# Fitting a nanobody to a winged helix-turn-helix regulator

How does a binder grip a surface where charged and oily groups sit side by side? This site on a winged helix-turn-helix transcriptional regulator from Myxococcia is mostly helical, and it mixes acidic and basic residues with alanine, leucine and tyrosine. Covering nonpolar groups is generally favorable, but taking water away from a charge is costly unless a polar partner replaces it.

The target sequence is: MPIKCDPPETDRGRIKRWKKTMKFTPDLDERAALLDVVAQSTRLRLFYLLDQLGEVCVCDLAEILGVTQSAVSQQLAKFKAYGLVAARRDNQTLFYRLSDGADVKLLRRVALAGLETQP

The starting nanobody is: QVQLVESGGGLVQAGDSLTLSCAASGRTDDVNAMGWFRQHPGKEREFVASIYVKIGTTYYADSVKGRFTISRDDVKNMVYLQMNSLKPEDTAVYYCAAKEGFLGVGYPEYYEYWGQGTQVTVSS

Modelled complex:
Amino acid sequence: MPIKCDPPETDRGRIKRWKKTMKFTPDLDERAALLDVVAQSTRLRLFYLLDQLGEVCVCDLAEILGVTQSAVSQQLAKFKAYGLVAARRDNQTLFYRLSDGADVKLLRRVALAGLETQP
Amino acid sequence: QVQLVESGGGLVQAGDSLTLSCAASGRTDDVNAMGWFRQHPGKEREFVASIYVKIGTTYYADSVKGRFTISRDDVKNMVYLQMNSLKPEDTAVYYCAAKEGFLGVGYPEYYEYWGQGTQVTVSS
């Protein structure tokens, strides 16, 4: 049998009032965009490594992830565009770290809570 | 530090257009979003528009949607607010603001850097 939507009459009045008054703010769109940055396996692994290693260069990240430096740099550029990482130059080497702030704290809690730290 | 300087305010007639500019200087690489807020006499600053300067996404207050457009020039570190179909209700001091974090572009308390403001007056 097909699924039916047959709610009680009092619930339909509540839903009609919600429909008339409900506005979705841009805040949810902002949160969706930020969460989407880390919702992919490759970027989540990169986020995790930055969280565990602190400040690290692209070549070390690429070696651990088993990918090219170009692939890591592309993912770091996305993180930088969303304000999740900061870069520091030391001579000819760029080092990346997670930014300090509430956005990164939120992502740690949502995406990494309960994961073991590695030595 | 980031410094913000607004320009382009003035006195115009209802229905006119006006463009505000905001020049950003200093350590602007850390800035993730810039926005415009406005303050009517005796009221708190209210959100007008914002742009994520690296990805280009924009947001607008409902009261200005369809009339105002925020844009950027990355080379010049400039952000613009094109204001069309101005109304007397748009009369306010307009502030440029910048923030380093991604979330919360609609809220003044999330912005670390502020300009001194520019007066926009719309007469009927």

All structures and binding effects described here come from computation, and none has been measured at the bench. Residues are numbered sequentially along each chain, not by an antibody scheme. Every mutation is in the nanobody, and each mutant is compared with the parent sequence, the best design up to that point.

1. What does F102Y/V105L do in the CDR3 loop? It is predicted to be damaging. In the parent sequence, F102 rests against target E30, A33, L34 and Y82, while the V105 backbone hydrogen-bonds to E30. The mutant adds a hydroxyl and a methylene, but it has no reliable modelled position on the target, so contacts cannot explain the loss.

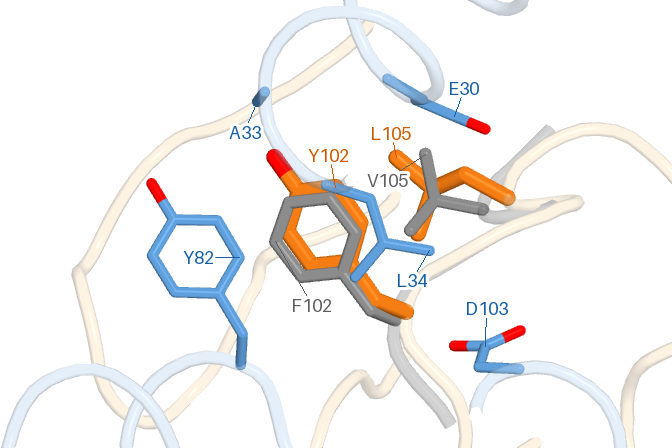
F102Y/V105L is shown beside target E30, A33, L34, Y82 and D103, with old side chains in gray, new ones in orange and target residues in blue. Only one of the repeated predictions is pictured each time, with dashes for its possible hydrogen bonds; only those that persist from model to model count as bonds in the text.

2. How does G101R/Y107T, also in CDR3, fare? It scores below the parent sequence. Binder G101 only grazes target D103, whereas Y107 lies against target D27 and hydrogen-bonds to it. Threonine may be too short to do the same, though the mutant's placement is uncertain and the arginine could also contribute.

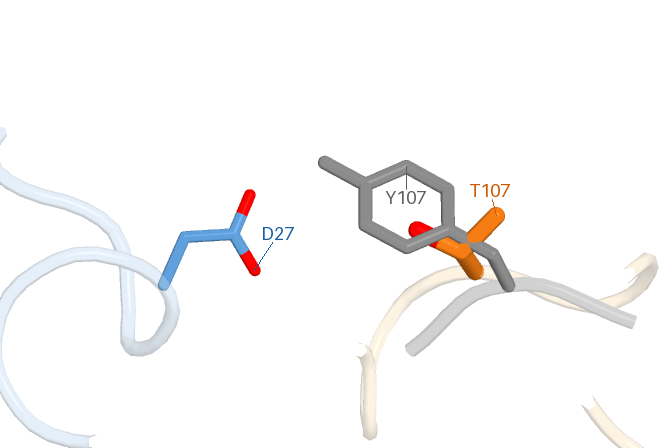
Y107T is shown with target D27.

3. What comes of Y52F/F102L, which spans CDR2 and CDR3? The result is a large predicted loss. Y52F removes the hydroxyl that bonds to target E30, and F102L takes away the ring lying against target A33, L34 and Y82. No dependable complex emerges, and the two effects cannot be separated.

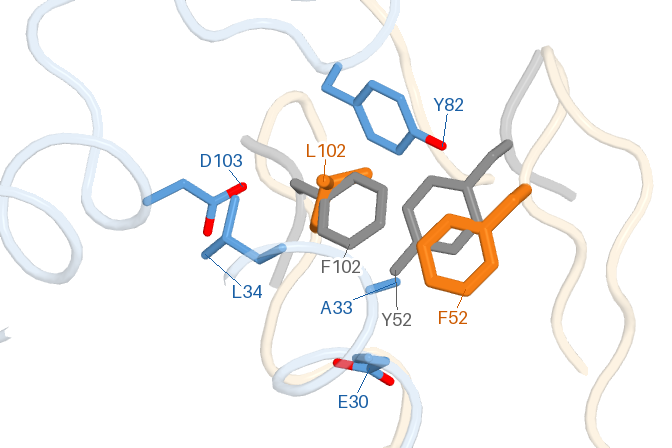
Y52F/F102L appears among target E30, A33, L34, Y82 and D103.

4. Does Y59F/G101N change the picture? It is predicted to be deleterious. Y59, in CDR2, starts out touching target P26, D29 and E30. The mutant loses that residue's hydroxyl and a flexible CDR3 glycine. Either could matter, but its binding geometry is too uncertain to tell.

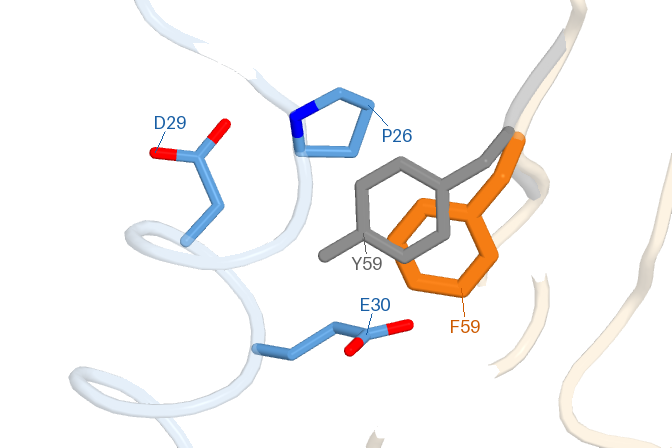
Y59F is overlaid on the parent sequence's pose near target P26, D29 and E30.

5. What happens with L103F/Y107L in CDR3? This mutant scores far below the parent sequence. L103 normally nestles among target E30, R31, L34 and D103. Phenylalanine may fit poorly there, and leucine at 107 cannot reproduce tyrosine's hydrogen bond to target D27. Both explanations are inferences, since the mutant cannot be placed with confidence.

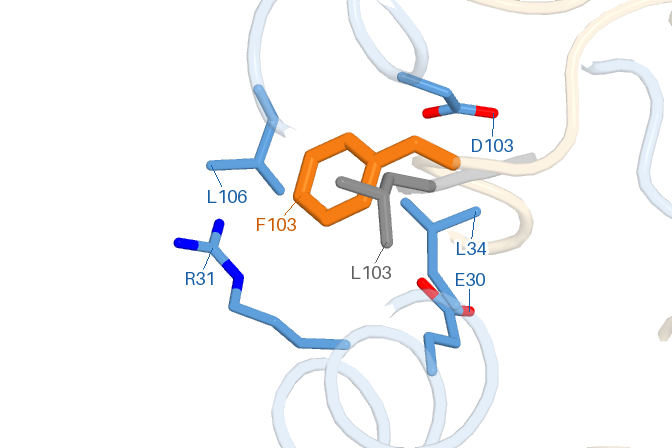
L103F is drawn with target E30, R31, L34, D103 and L106.

6. How does K54Y/V105L compare? It is predicted to be advantageous and becomes the parent sequence. K54, in CDR2, touches target A81 but holds a positive charge near target K80. Tyrosine lies against both, plausibly replacing repulsion with packing, while L105 keeps the backbone bond to target E30. Elsewhere, binder D29 gains a backbone hydrogen bond to K80, Y52 loses its bond to E30, and Y59 slips away from target D29 and E30. The contacts point toward K54Y, but neither mutation is tested alone.

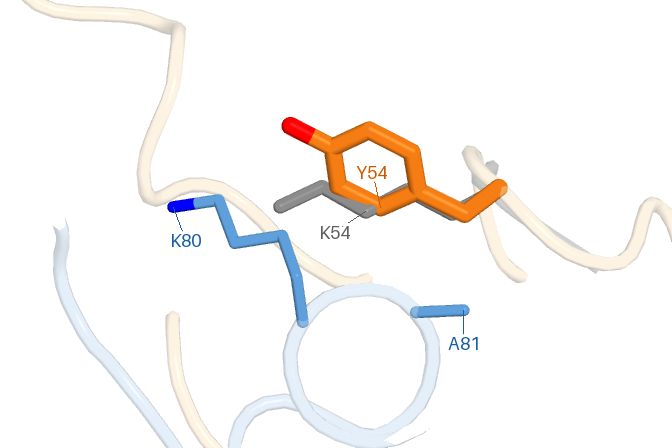
K54Y is shown next to target K80 and A81.

7. What is the effect of Y59I/L103N? The pair is predicted to be severely damaging. Y59 now packs only against target P26, while L103 retains its cluster of neighbors, including target L34. The mutant has no trustworthy bound structure, but a polar amide may be a poor substitute for leucine in that partly oily spot.

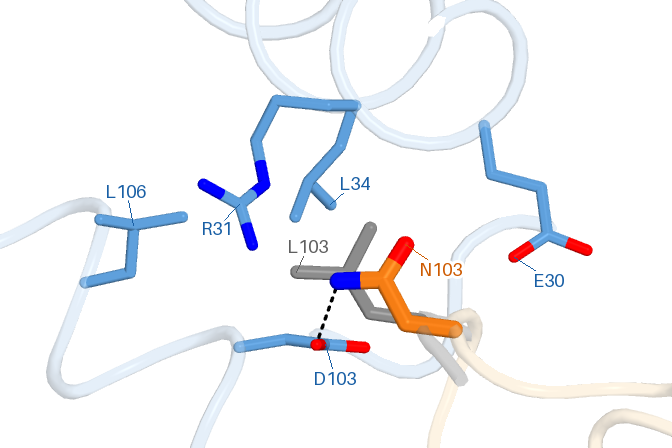
L103N appears with target E30, R31, L34, D103 and L106.

8. Where does N32G/I55F land? It scores far below the parent sequence. N32, in CDR1, hydrogen-bonds to the backbone of target A81 and touches G83, while I55, in CDR2, leans on target Y82. Glycine deletes the amide and phenylalanine adds bulk. With the mutant's position unresolved, either or both could be responsible.

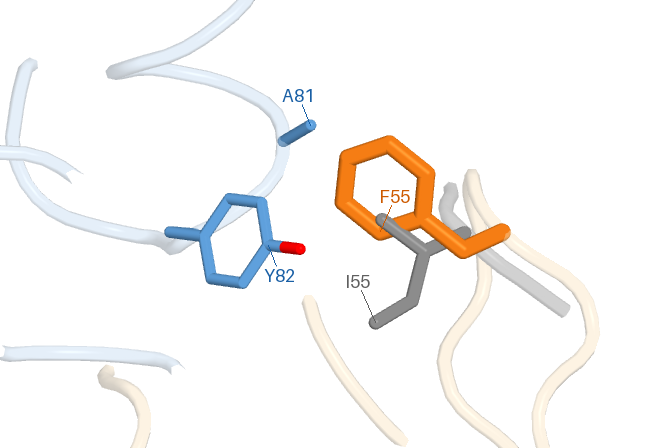
I55F is superimposed on the parent sequence's pose beside target A81 and Y82.

9. What about I55L alone? This is a predicted gain, and it is carried forward. Leucine touches both A81 and Y82 on the target, where isoleucine in the parent sequence packs only against Y82. Binder N32 also shifts its hydrogen bond from the backbone of target A81 to that of G83. Leucine and isoleucine are isomers, so the benefit probably comes from shape, with the branch one carbon farther from the backbone.

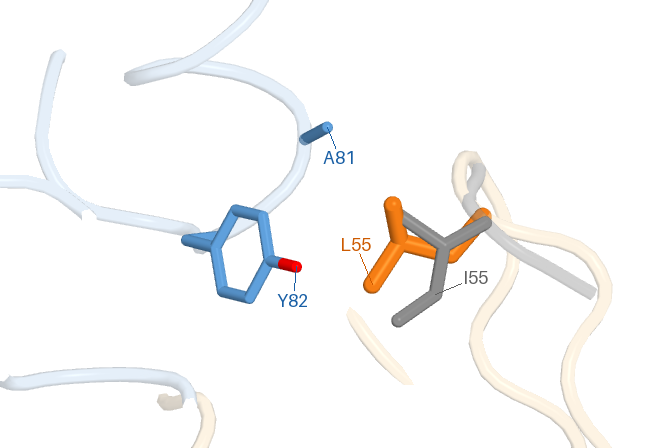
I55L is shown with target A81 and Y82.

10. Does G101Q make a difference in CDR3? It is predicted to be neutral, and the parent sequence stays. Glutamine reaches the target's own G101 and D103 and hydrogen-bonds to the backbone of target A102 and D103. These new contacts bring no net advantage, perhaps because ordering and dehydrating the side chain costs about as much as they return.

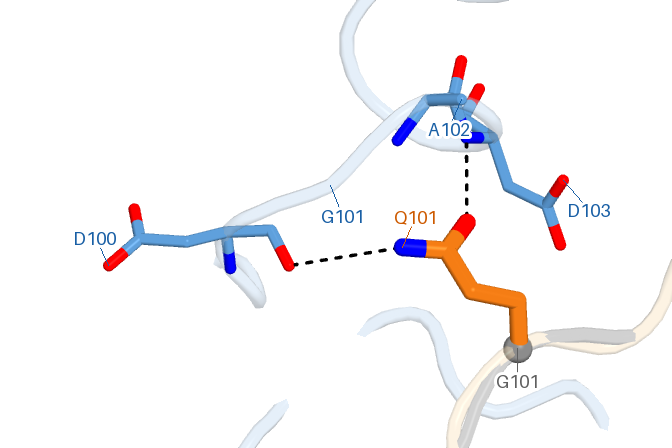
Binder G101Q is drawn beside target D100, G101, A102 and D103.

11. How does CDR3 respond to F102K/G104N? A large predicted loss follows. Lysine puts a charge where F102 meets the nonpolar A33 and L34 of the target. Asparagine replaces a glycine whose backbone bonds to target E30, possibly restricting the loop's shape. No convincing bound arrangement is available to confirm either idea.

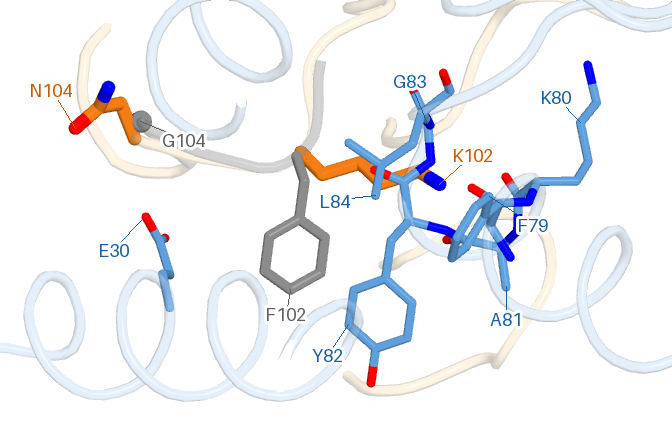
F102K/G104N is laid onto the parent sequence's pose, with target E30 and the stretch from F79 to L84.

12. What does Y52R/F102Y bring? It is predicted to be beneficial, and both mutations join the parent sequence. Y52 has only a glancing contact with target E30 by this stage, whereas arginine forms a salt bridge to it. Y102 preserves phenylalanine's packing and its backbone bond to target D103, and binder N32 returns its hydrogen bond to target A81. The salt bridge is a plausible source of the gain, though it is not isolated. F102Y and V105L, unfavorable together in the first mutant, now coexist, which suggests that their effect depends on the surrounding sequence or is outweighed by it.

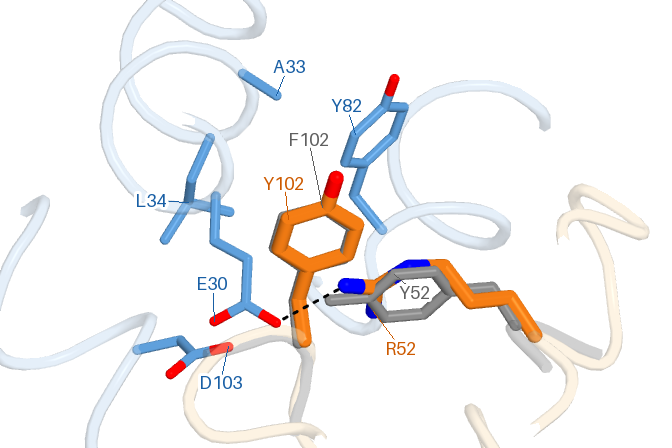
Y52R/F102Y appears with target E30, A33, L34, Y82 and D103.

13. What follows from L103F/Y107F? It is predicted to be strongly deleterious. F103 keeps leucine's neighbors and adds target L106, but loses the backbone hydrogen bond to target D103. F107, lacking a hydroxyl, loses the bond to target D27 and most of its contact there. Extra nonpolar packing apparently cannot make up for these polar links.

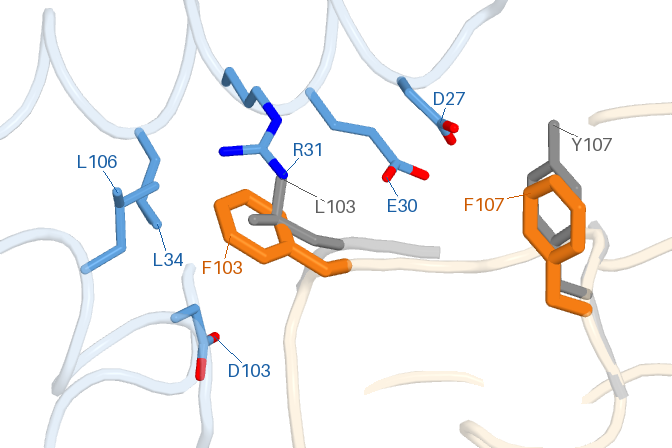
L103F/Y107F is shown among target D27, E30, R31, L34, D103 and L106.

14. How does the CDR3 pair E100R/G104Q perform? It scores below the parent sequence. Binder residue 100 only brushes target G83 in either form, and arginine adds a faint contact with target D100. Q104 loses glycine's backbone bond to target E30, L105 loses its own, and Y107 stops packing against target D27. The spread of these losses suggests that the loop has shifted.

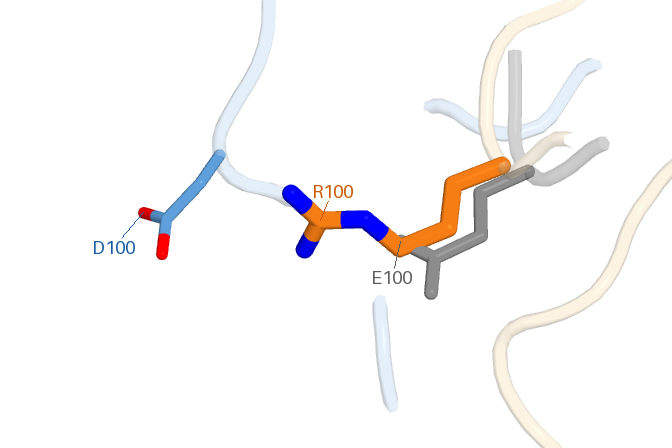
Binder E100R is drawn near target D100.

15. Does Y110K matter? It is predicted to be tolerated, with essentially no change, and is not kept. Neither tyrosine nor lysine at this CDR3 position makes lasting contact with the target, which probably explains the indifference.

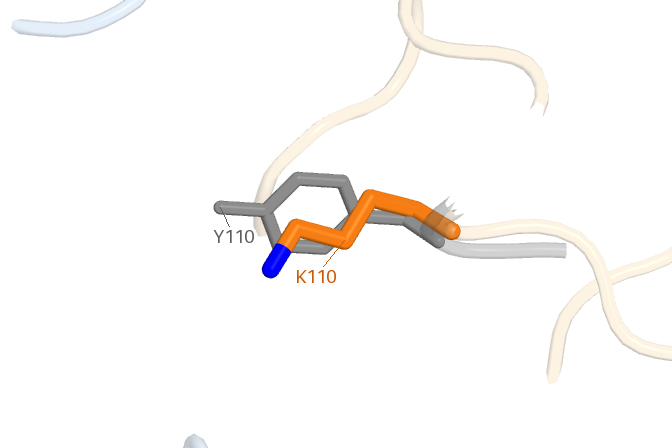
Y110K is shown with no target residue near enough to draw.

16. What does G101D do? It is predicted to be highly damaging. The original glycine sits at the edge of target D103, so aspartate may bring two negative charges together. That reading fits the neutral result for uncharged glutamine, although this mutant has no reliable bound model to check it against.

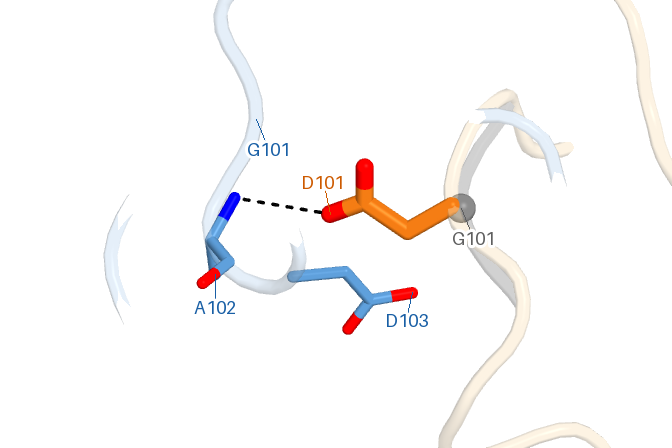
Binder G101D appears beside target G101, A102 and D103.

The best design overall is mutant 12, which carries Y52R/K54Y/I55L/F102Y/V105L. It scores far above the starting nanobody, and its interface is predicted with moderate confidence.

Its sequence is: QVQLVESGGGLVQAGDSLTLSCAASGRTDDVNAMGWFRQHPGKEREFVASIRVYLGTTYYADSVKGRFTISRDDVKNMVYLQMNSLKPEDTAVYYCAAKEGYLGLGYPEYYEYWGQGTQVTVSS

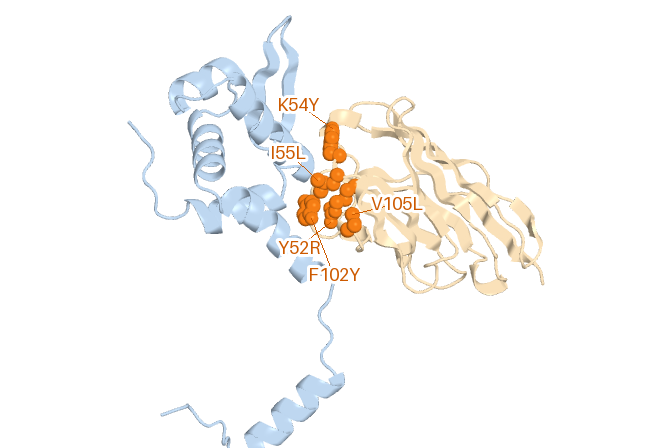
The whole final complex is shown with the target in pale blue, the nanobody in pale orange and the side chains that differ from the start as orange spheres.

For this target, the predictions favor a CDR3 that combines packing with backbone hydrogen bonds. That means an aromatic ring at 102 against target A33, L34 and Y82, leucine at 103, and tyrosine at 107 to bond with target D27. The backbone at 102 and 103 engages target D103, while that of G104 and an aliphatic residue at 105 engages target E30.

In CDR2, they favor arginine at 52 opposite target E30, an uncharged aromatic at 54 beside target K80, and leucine at 55 against target A81 and Y82. CDR1 supplies polar support, with N32 bonding to the target backbone, binder D29 making a backbone bond to K80, and binder D30 forming a salt bridge with it.

The predictions argue against like charges near target K80 or D103. They also disfavor losing the ring at 102 or replacing L103, G104 or Y107, although those warnings all come from paired mutations.